# Nanobody designs against a BrnT family toxin

The target is a BrnT family toxin from Alphaproteobacteria.

Target sequence: MDVEYDEDKRRRILAERGLDVALAAEIWEGPHLDFPDMRQDYRENRIVTVGYIGARLAIVVWTERGSRRRVISMRKANEREKRKYAPDLAGRD

Starting nanobody, numbered sequentially along the chain: QVQLVESGGGLVQAGGSLRLSCAASGSTSNILTMGWYRQAPGKQRELVAAINAFDEIYYADSVKGRFTLSRDNAKNTVYLQMNSLKPEDTAVYYCNVGVRRLYWGQGTQVTVSS

Predicted starting complex, target first:
Amino acid sequence: MDVEYDEDKRRRILAERGLDVALAAEIWEGPHLDFPDMRQDYRENRIVTVGYIGARLAIVVWTERGSRRRVISMRKANEREKRKYAPDLAGRD
Amino acid sequence: QVQLVESGGGLVQAGGSLRLSCAASGSTSNILTMGWYRQAPGKQRELVAAINAFDEIYYADSVKGRFTLSRDNAKNTVYLQMNSLKPEDTAVYYCNVGVRRLYWGQGTQVTVSS
Repeated sequence: MDVEYDEDKRRRILAERGLDVALAAEIWEGPHLDFPDMRQDYRENRIVTVGYIGARLAIVVWTERGSRRRVISMRKANEREKRKYAPDLAGRD
Repeated sequence: QVQLVESGGGLVQAGGSLRLSCAASGSTSNILTMGWYRQAPGKQRELVAAINAFDEIYYADSVKGRFTLSRDNAKNTVYLQMNSLKPEDTAVYYCNVGVRRLYWGQGTQVTVSS
């Protein structure tokens, strides 16, 4: 899986959140959930993926760019999201 | 695999009402999100109304107060009650369901004549 991203944003996210956008492809390698991005201020069809990067439950917002996935943002799941999503990811088959 | 069956579209005069239905079948034991989107000719698909994994309902500003989203979990069905319809609501309406992955319906045409 090839990803693309803004390098300056990657550096900011790594510094502020301890997450490396360059590793975002890991989220699709294991169990994950996809949702449409329901925020209306975006003019493109964005997808929200919840899954694991390392041992951390993360949330990646992305869009399709040909054969690549453009990562728009990445963050750790908050406690409400962990409670909601982790059982669904762990309890699947 | 999830199959979506949309119904309830059609032609209606401005000020009228329609109720859209979307029934999901197949691998539906864990539906996390459901909603309606629309696309008018030459425009991008936009959110109309959707319910997220936390049962929070989102509406486009242009439909607030006129449209009501509801779901029947026993039937895996989401409904969109559309009241006070305007010509600007004319579009193809698409059902979307999130069950690990995203599934889209084939679309149902809504046409509001002035």

Every structure and outcome here is predicted, and none is measured.

## The CDR2 and CDR3 loops

Design 1 edits the starting binder, the first baseline, with N to F at position 52 and R to H at position 101. The calculation strongly disfavors it. In the baseline, N52 in CDR2 rests against target M38, and R101 in CDR3 hydrogen-bonds to target H32. The edited binder cannot be placed reliably, so the cost of added bulk at 52 cannot be separated from that of shorter reach at 101.

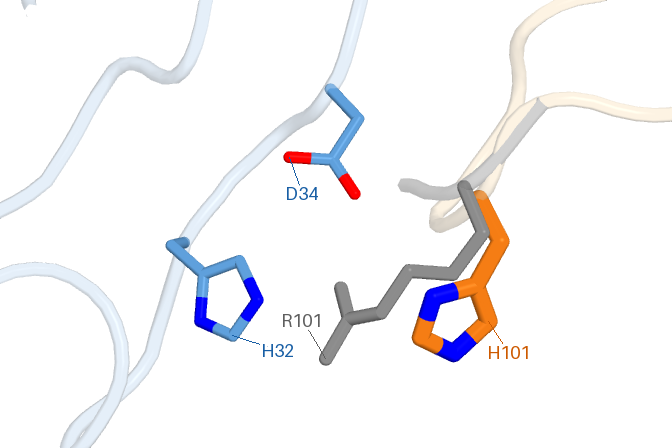
R to H at position 101 near target H32 and D34, with the variant laid onto the earlier pose; the old side chain is gray, the new one orange and target residues blue. In every panel, a dashed line is a polar contact in that particular model; the discussion ignores those that don't recur across predictions.

Design 2, L to M at position 102, is favored by the calculation. Like the leucine, M102 lies against target D34, F35, P36 and I47, and binder N96 now reaches target P36 too. Unbranched, flexible methionine may fit this largely nonpolar patch more comfortably. This design becomes the baseline.

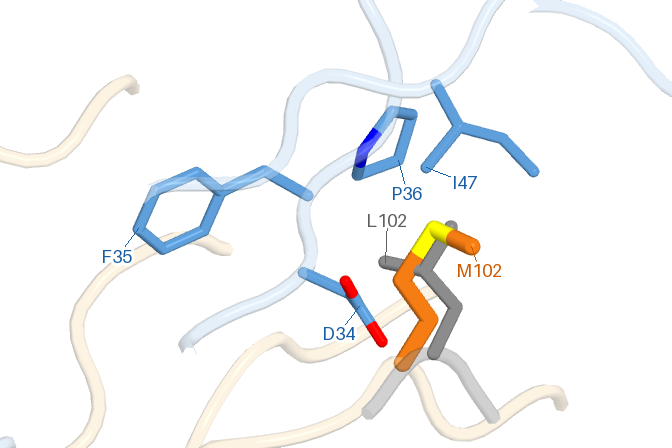
L to M at position 102, with target D34, F35, P36 and I47.

Design 3 changes F to W at position 54 and is heavily disfavored. The baseline's CDR2 phenylalanine sits among target R80, E81, K84 and Y85, where long side chains and an aromatic ring offer it a surface. With tryptophan, no dependable binding arrangement emerges, perhaps because the larger ring does not fit.

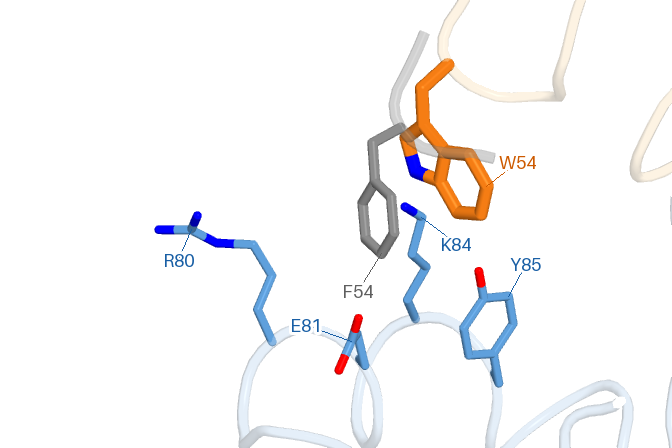
F to W at position 54, with target R80, E81, K84 and Y85.

Design 4 combines A to L at position 50 with F to M at position 54, and the calculation strongly disfavors the pair. L50 keeps the alanine's contact with target M38 and adds P36, but M54 retains only R80 of the ring's partners. Binder T33 and L47 also leave target M38. Crowding at 50, lost aromatic packing at 54, or both could be responsible.

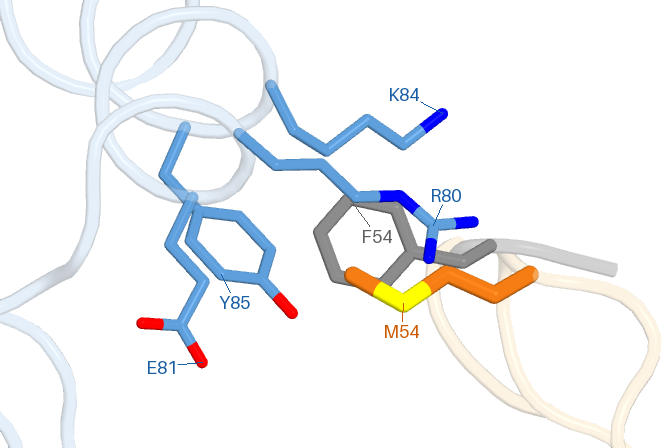
F to M at position 54, with target R80, E81, K84 and Y85.

## CDR1 and its partners

Design 5, with N to R at position 30 and R to G at position 101, is disfavored. In CDR1, R30 replaces a hydrogen bond to target D88 with a salt bridge and also bonds to the target's K84 backbone. Glycine, however, gives up R101's hydrogen bond to the target's H32 backbone and its salt bridge with target D93. Binder R100 also loses its backbone pairing with target D34. The CDR3 losses may outweigh the CDR1 gains.

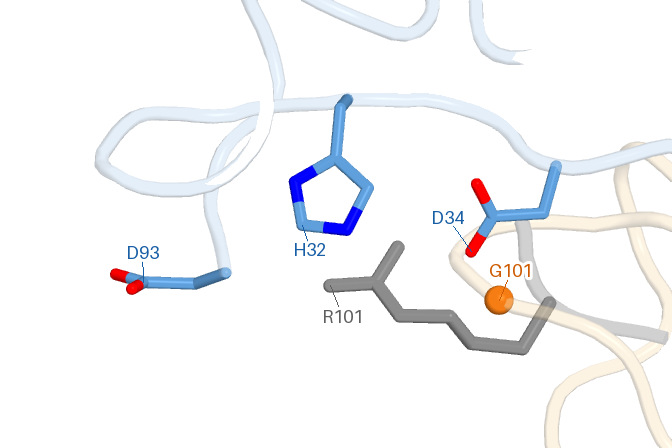
R to G at position 101, with target H32, D34 and D93.

In design 6, T to Y at position 33 is strongly disfavored by the calculation. Threonine contacts target F35 and M38, whereas tyrosine contacts F35 and P36. Elsewhere, binder L47, A53 and F54 lose target M38, Y85 and E81, respectively. The large ring seems to disturb how the rest of the binder sits.

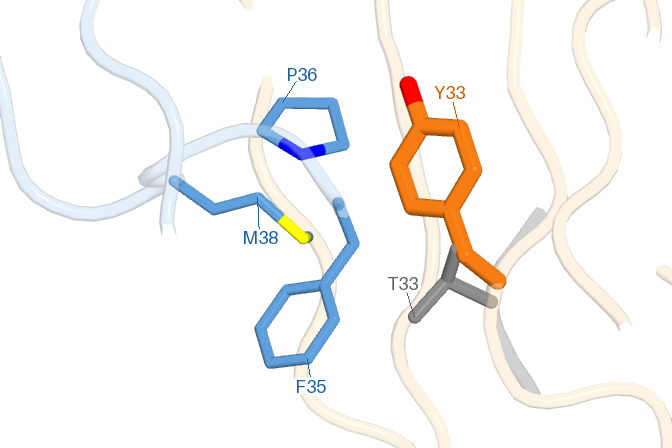
T to Y at position 33, with target F35, P36 and M38.

Design 7 makes the edit N to Q at position 30, which the calculation disfavors. Asparagine hydrogen-bonds to target D88, while glutamine only grazes it. The amide is the same, but an extra methylene probably puts it out of position.

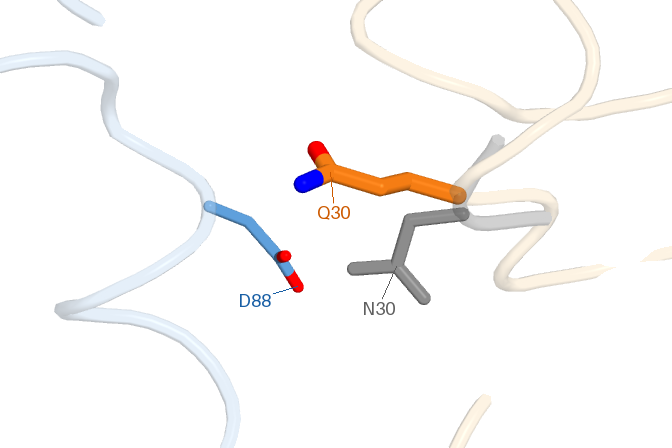
N to Q at position 30, with target D88.

## Contacts across the three loops

Design 8 carries A to S at position 53 and R to M at position 100, and is disfavored by a wide margin. Alanine touches target K84 and Y85, but serine finds no lasting partner. The baseline's R100 lies against target L33, hydrogen-bonds to the backbones of D88, G91 and R92, and forms a salt bridge with D93. M100 keeps only the backbone pairing with target D34 and a contact with R92. Losing that polar network is a plausible cause, though the edits are not separated.

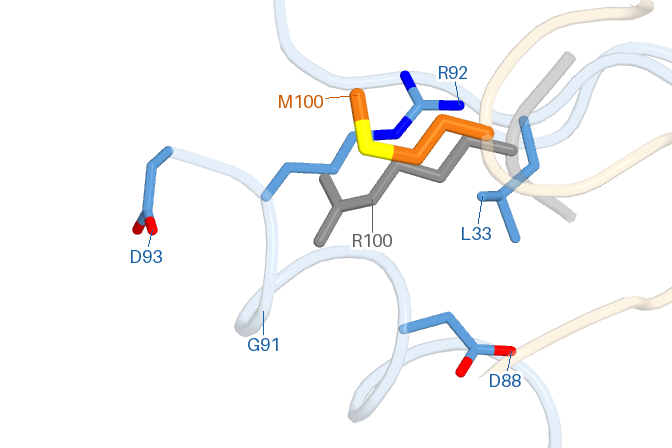
R to M at position 100, with target L33, D88, G91, R92 and D93.

The edits in design 9 are A to S at position 53 and R to K at position 101, and the calculation disfavors them. This time S53 hydrogen-bonds to target Y85 and, through its backbone, to K84. K101 keeps the positive charge yet loses target H32 and D93, merely brushing D34. Charge alone appears insufficient to replace arginine's longer, forked side chain.

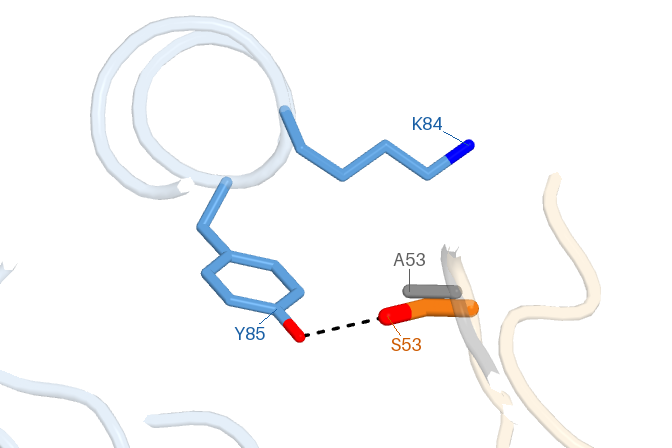
A to S at position 53, with target K84 and Y85.

Design 10, F to L at position 54, is strongly disfavored. The ring's contacts with target R80, E81, K84 and Y85 give way to a complex that cannot be modelled with confidence. Since a larger aromatic and a smaller aliphatic residue each fare poorly, the site seems to select for phenylalanine's size and flat shape.

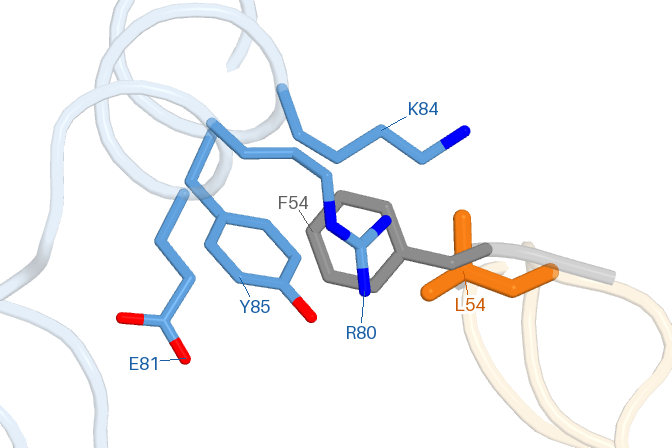
F to L at position 54, with target R80, E81, K84 and Y85.

Design 11 pairs T to S at position 33 with R to K at position 101 and is disfavored by the calculation. Without threonine's methyl group, S33 only skims target F35, P36 and M38. K101 again loses target H32 and D93. Both lysine designs point toward keeping arginine, although neither tests that edit alone.

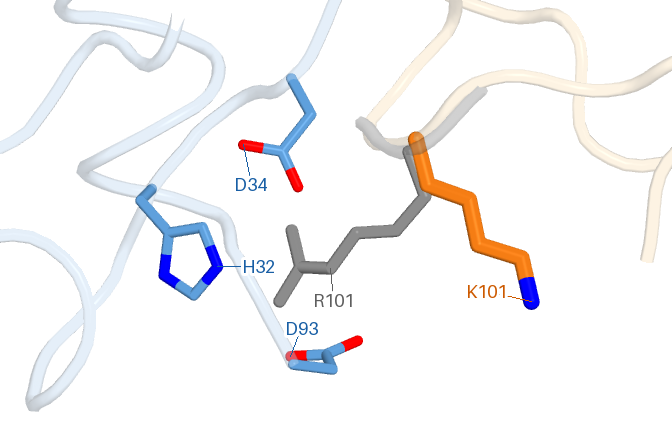
R to K at position 101, with target H32, D34 and D93.

For design 12, T to Y at position 33 joins N to T at position 52, and the result is heavily disfavored. Both original residues touch target M38, with T33 also meeting F35, but the new binder has no trustworthy placement. Y33 is already costly alone, so this says little about T52.

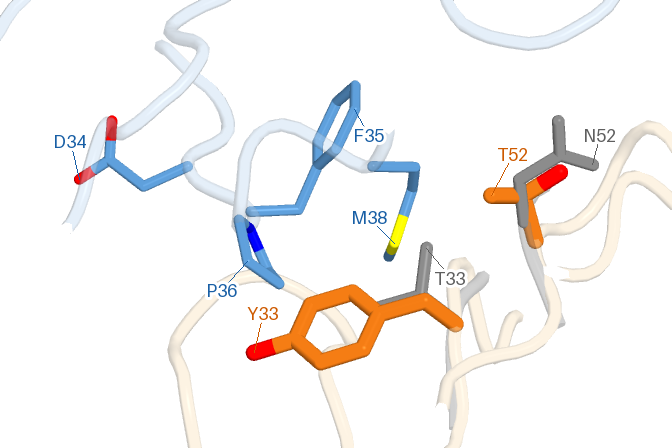
T to Y at position 33 and N to T at position 52, with target D34, F35, P36 and M38.

## CDR3 and the target's C-terminal tail

Design 13 introduces R to L at position 100 and M to Y at position 102. The calculation strongly disfavors this combination, and its binding geometry is unresolved. Leucine cannot supply arginine's side-chain bonds to the target's tail, and tyrosine may be too bulky for methionine's place beside target F35, P36 and I47. Either could contribute.

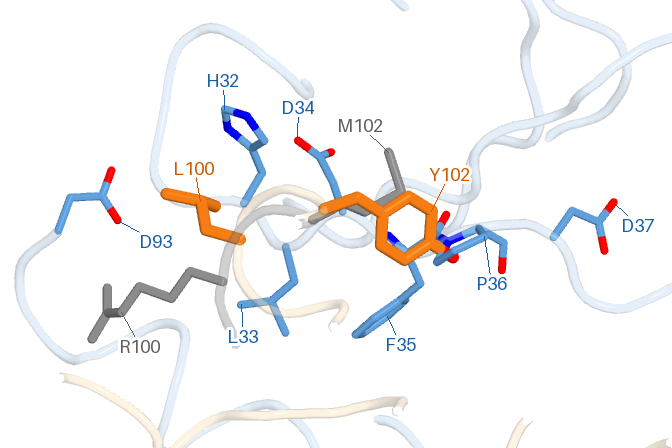
R to L at position 100 and M to Y at position 102, laid onto the earlier pose, with target H32, L33, D34, F35, P36, D37 and D93.

Design 14, R to D at position 100, is disfavored. Aspartate keeps the backbone pairing with target D34 and forms a salt bridge with target R92, but loses arginine's bonds to the tail backbone and D93. Binder R101 also leaves target H32, and M102 leaves D34. Complementing the charge of target R92 apparently does not repay these losses.

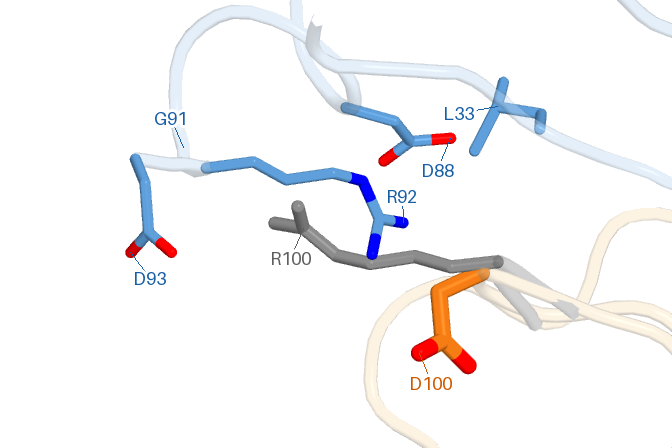
R to D at position 100, with target L33, D88, G91, R92 and D93.

## The target's helix and strand surfaces

Design 15 changes N to K at position 30, and the calculation is essentially indifferent. A salt bridge with target D88 replaces the hydrogen bond, seemingly an even exchange. The baseline keeps N30.

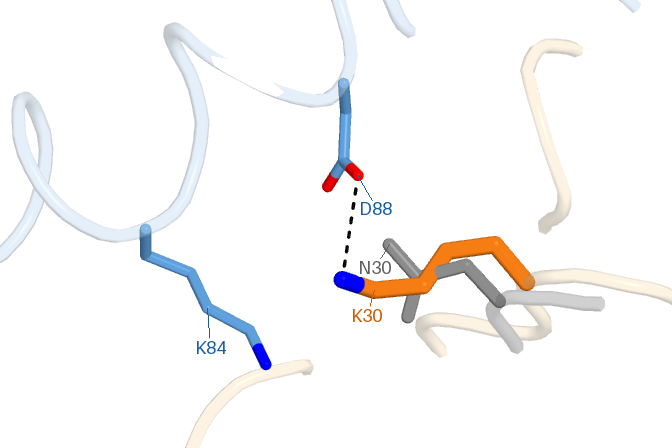
N to K at position 30, with target K84 and D88.

Design 16, with A to S at position 53 and G to A at position 98, is favored by the calculation. S53 gives up alanine's contacts with target K84 and Y85, while A98 in CDR3 meets target F35, which glycine did not steadily touch. Binder L32, T33 and Y37 gain target L33, P36 and N45, respectively, while binder T33, L47 and F54 lose target F35, M38 and R80. The new methyl at 98 may fill a small gap, but neither edit is tested alone. Both pass into the baseline.

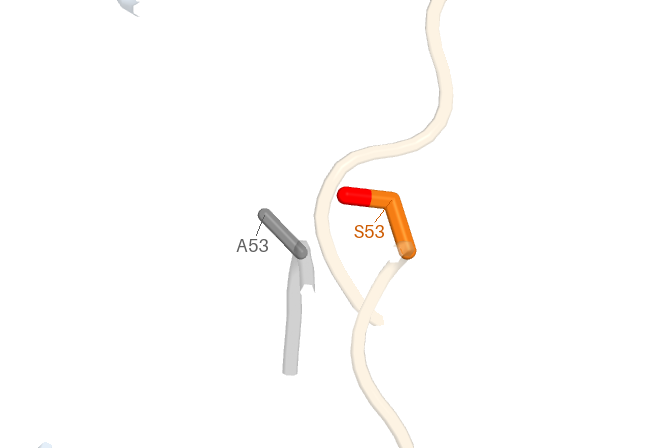
A to S at position 53, with the old binder laid onto the new pose and no target residue close enough to draw.

Design 17 applies N to D at position 96 and R to Q at position 100, which the calculation disfavors. Position 96 only grazes target P36 with either residue. Q100 preserves contact with target L33 and R92 and bonds to the D34 and D88 backbones, but loses the bonds to G91, R92 and D93. A neutral amide seems only a partial substitute for arginine, though D96 may also carry a cost.

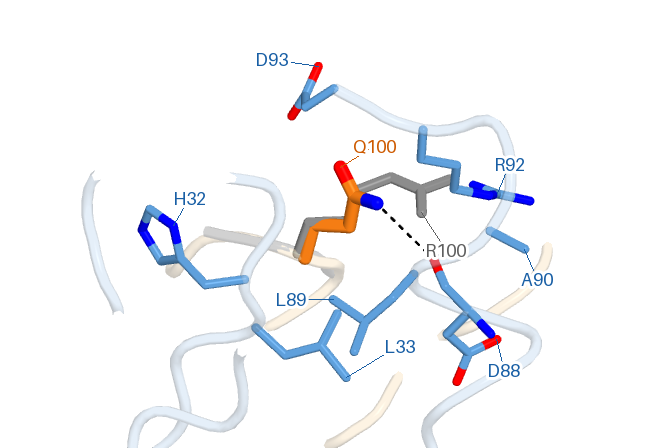
R to Q at position 100, with target H32, L33, D88, L89, A90, R92 and D93.

Design 18, with E to F at position 56 and R to F at position 100, is strongly disfavored. The binder shifts on the target. Position 56 in CDR2 moves from the edge of target M38 to P31, H32 and R92, while F100 abandons arginine's network and lies loosely near target N45 and E64. Binder framework residues Y37, R45 and L47 all lose target N45. The new aromatic contacts apparently cannot replace the original arrangement.

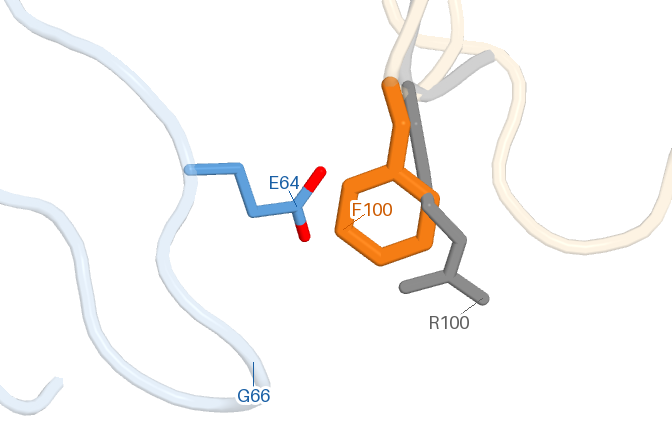
R to F at position 100, with the old binder laid onto the new pose and target E64 and G66 drawn.

Design 19 edits N to H at position 30 and is neither favored nor disfavored. In this baseline N30 only brushes target D88. Histidine makes fuller contact with it, to no clear benefit, and N30 stays.

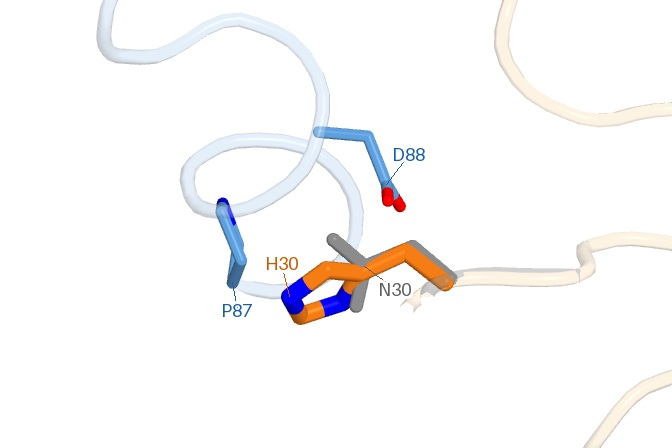
N to H at position 30, with target P87 and D88.

## The interface as a whole

The best overall is design 16, carrying A to S at position 53, G to A at position 98 and L to M at position 102. The calculation strongly favors it over the start, though confidence in the predicted interface is only moderate.

Final sequence: QVQLVESGGGLVQAGGSLRLSCAASGSTSNILTMGWYRQAPGKQRELVAAINSFDEIYYADSVKGRFTLSRDNAKNTVYLQMNSLKPEDTAVYYCNVAVRRMYWGQGTQVTVSS

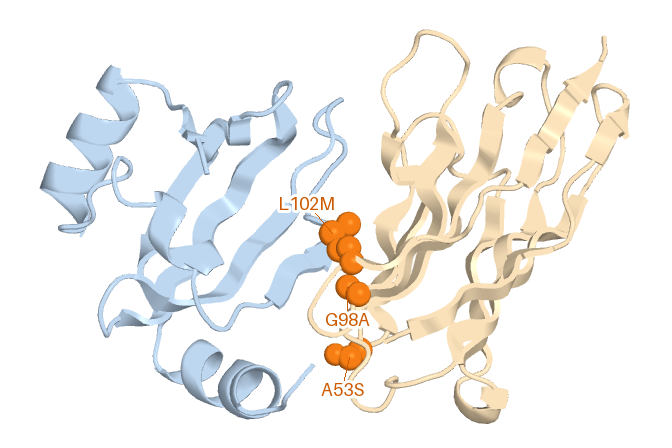
The final complex, with the target pale blue, the binder pale orange and side chains that differ from the start shown as orange spheres.

The predictions favor a binder whose CDR3 grips both the target's L33–P36 strand and its tail. Arginine suits position 100, pairing with target D34 through its backbone while bonding to the tail backbone and D93. Arginine also appears preferable at 101, where it reaches target H32 and D93. Flexible, nonpolar methionine suits 102 beside target F35, P36 and I47, and a small alanine at 98, favored together with S53, adds contact with F35.

Outside CDR3, the predictions favor phenylalanine at 54 against target K84 and a compact threonine at 33 near target P36. Binder A50, N52 and Y58 cover target M38, and the backbones of framework R45 and L47 bond to target N45. Position 30 tolerates lysine or histidine without gain. The edits to avoid are tyrosine at 33, glutamine at 30, tryptophan or leucine at 54, and replacements that strip the polar contacts from R100 or R101.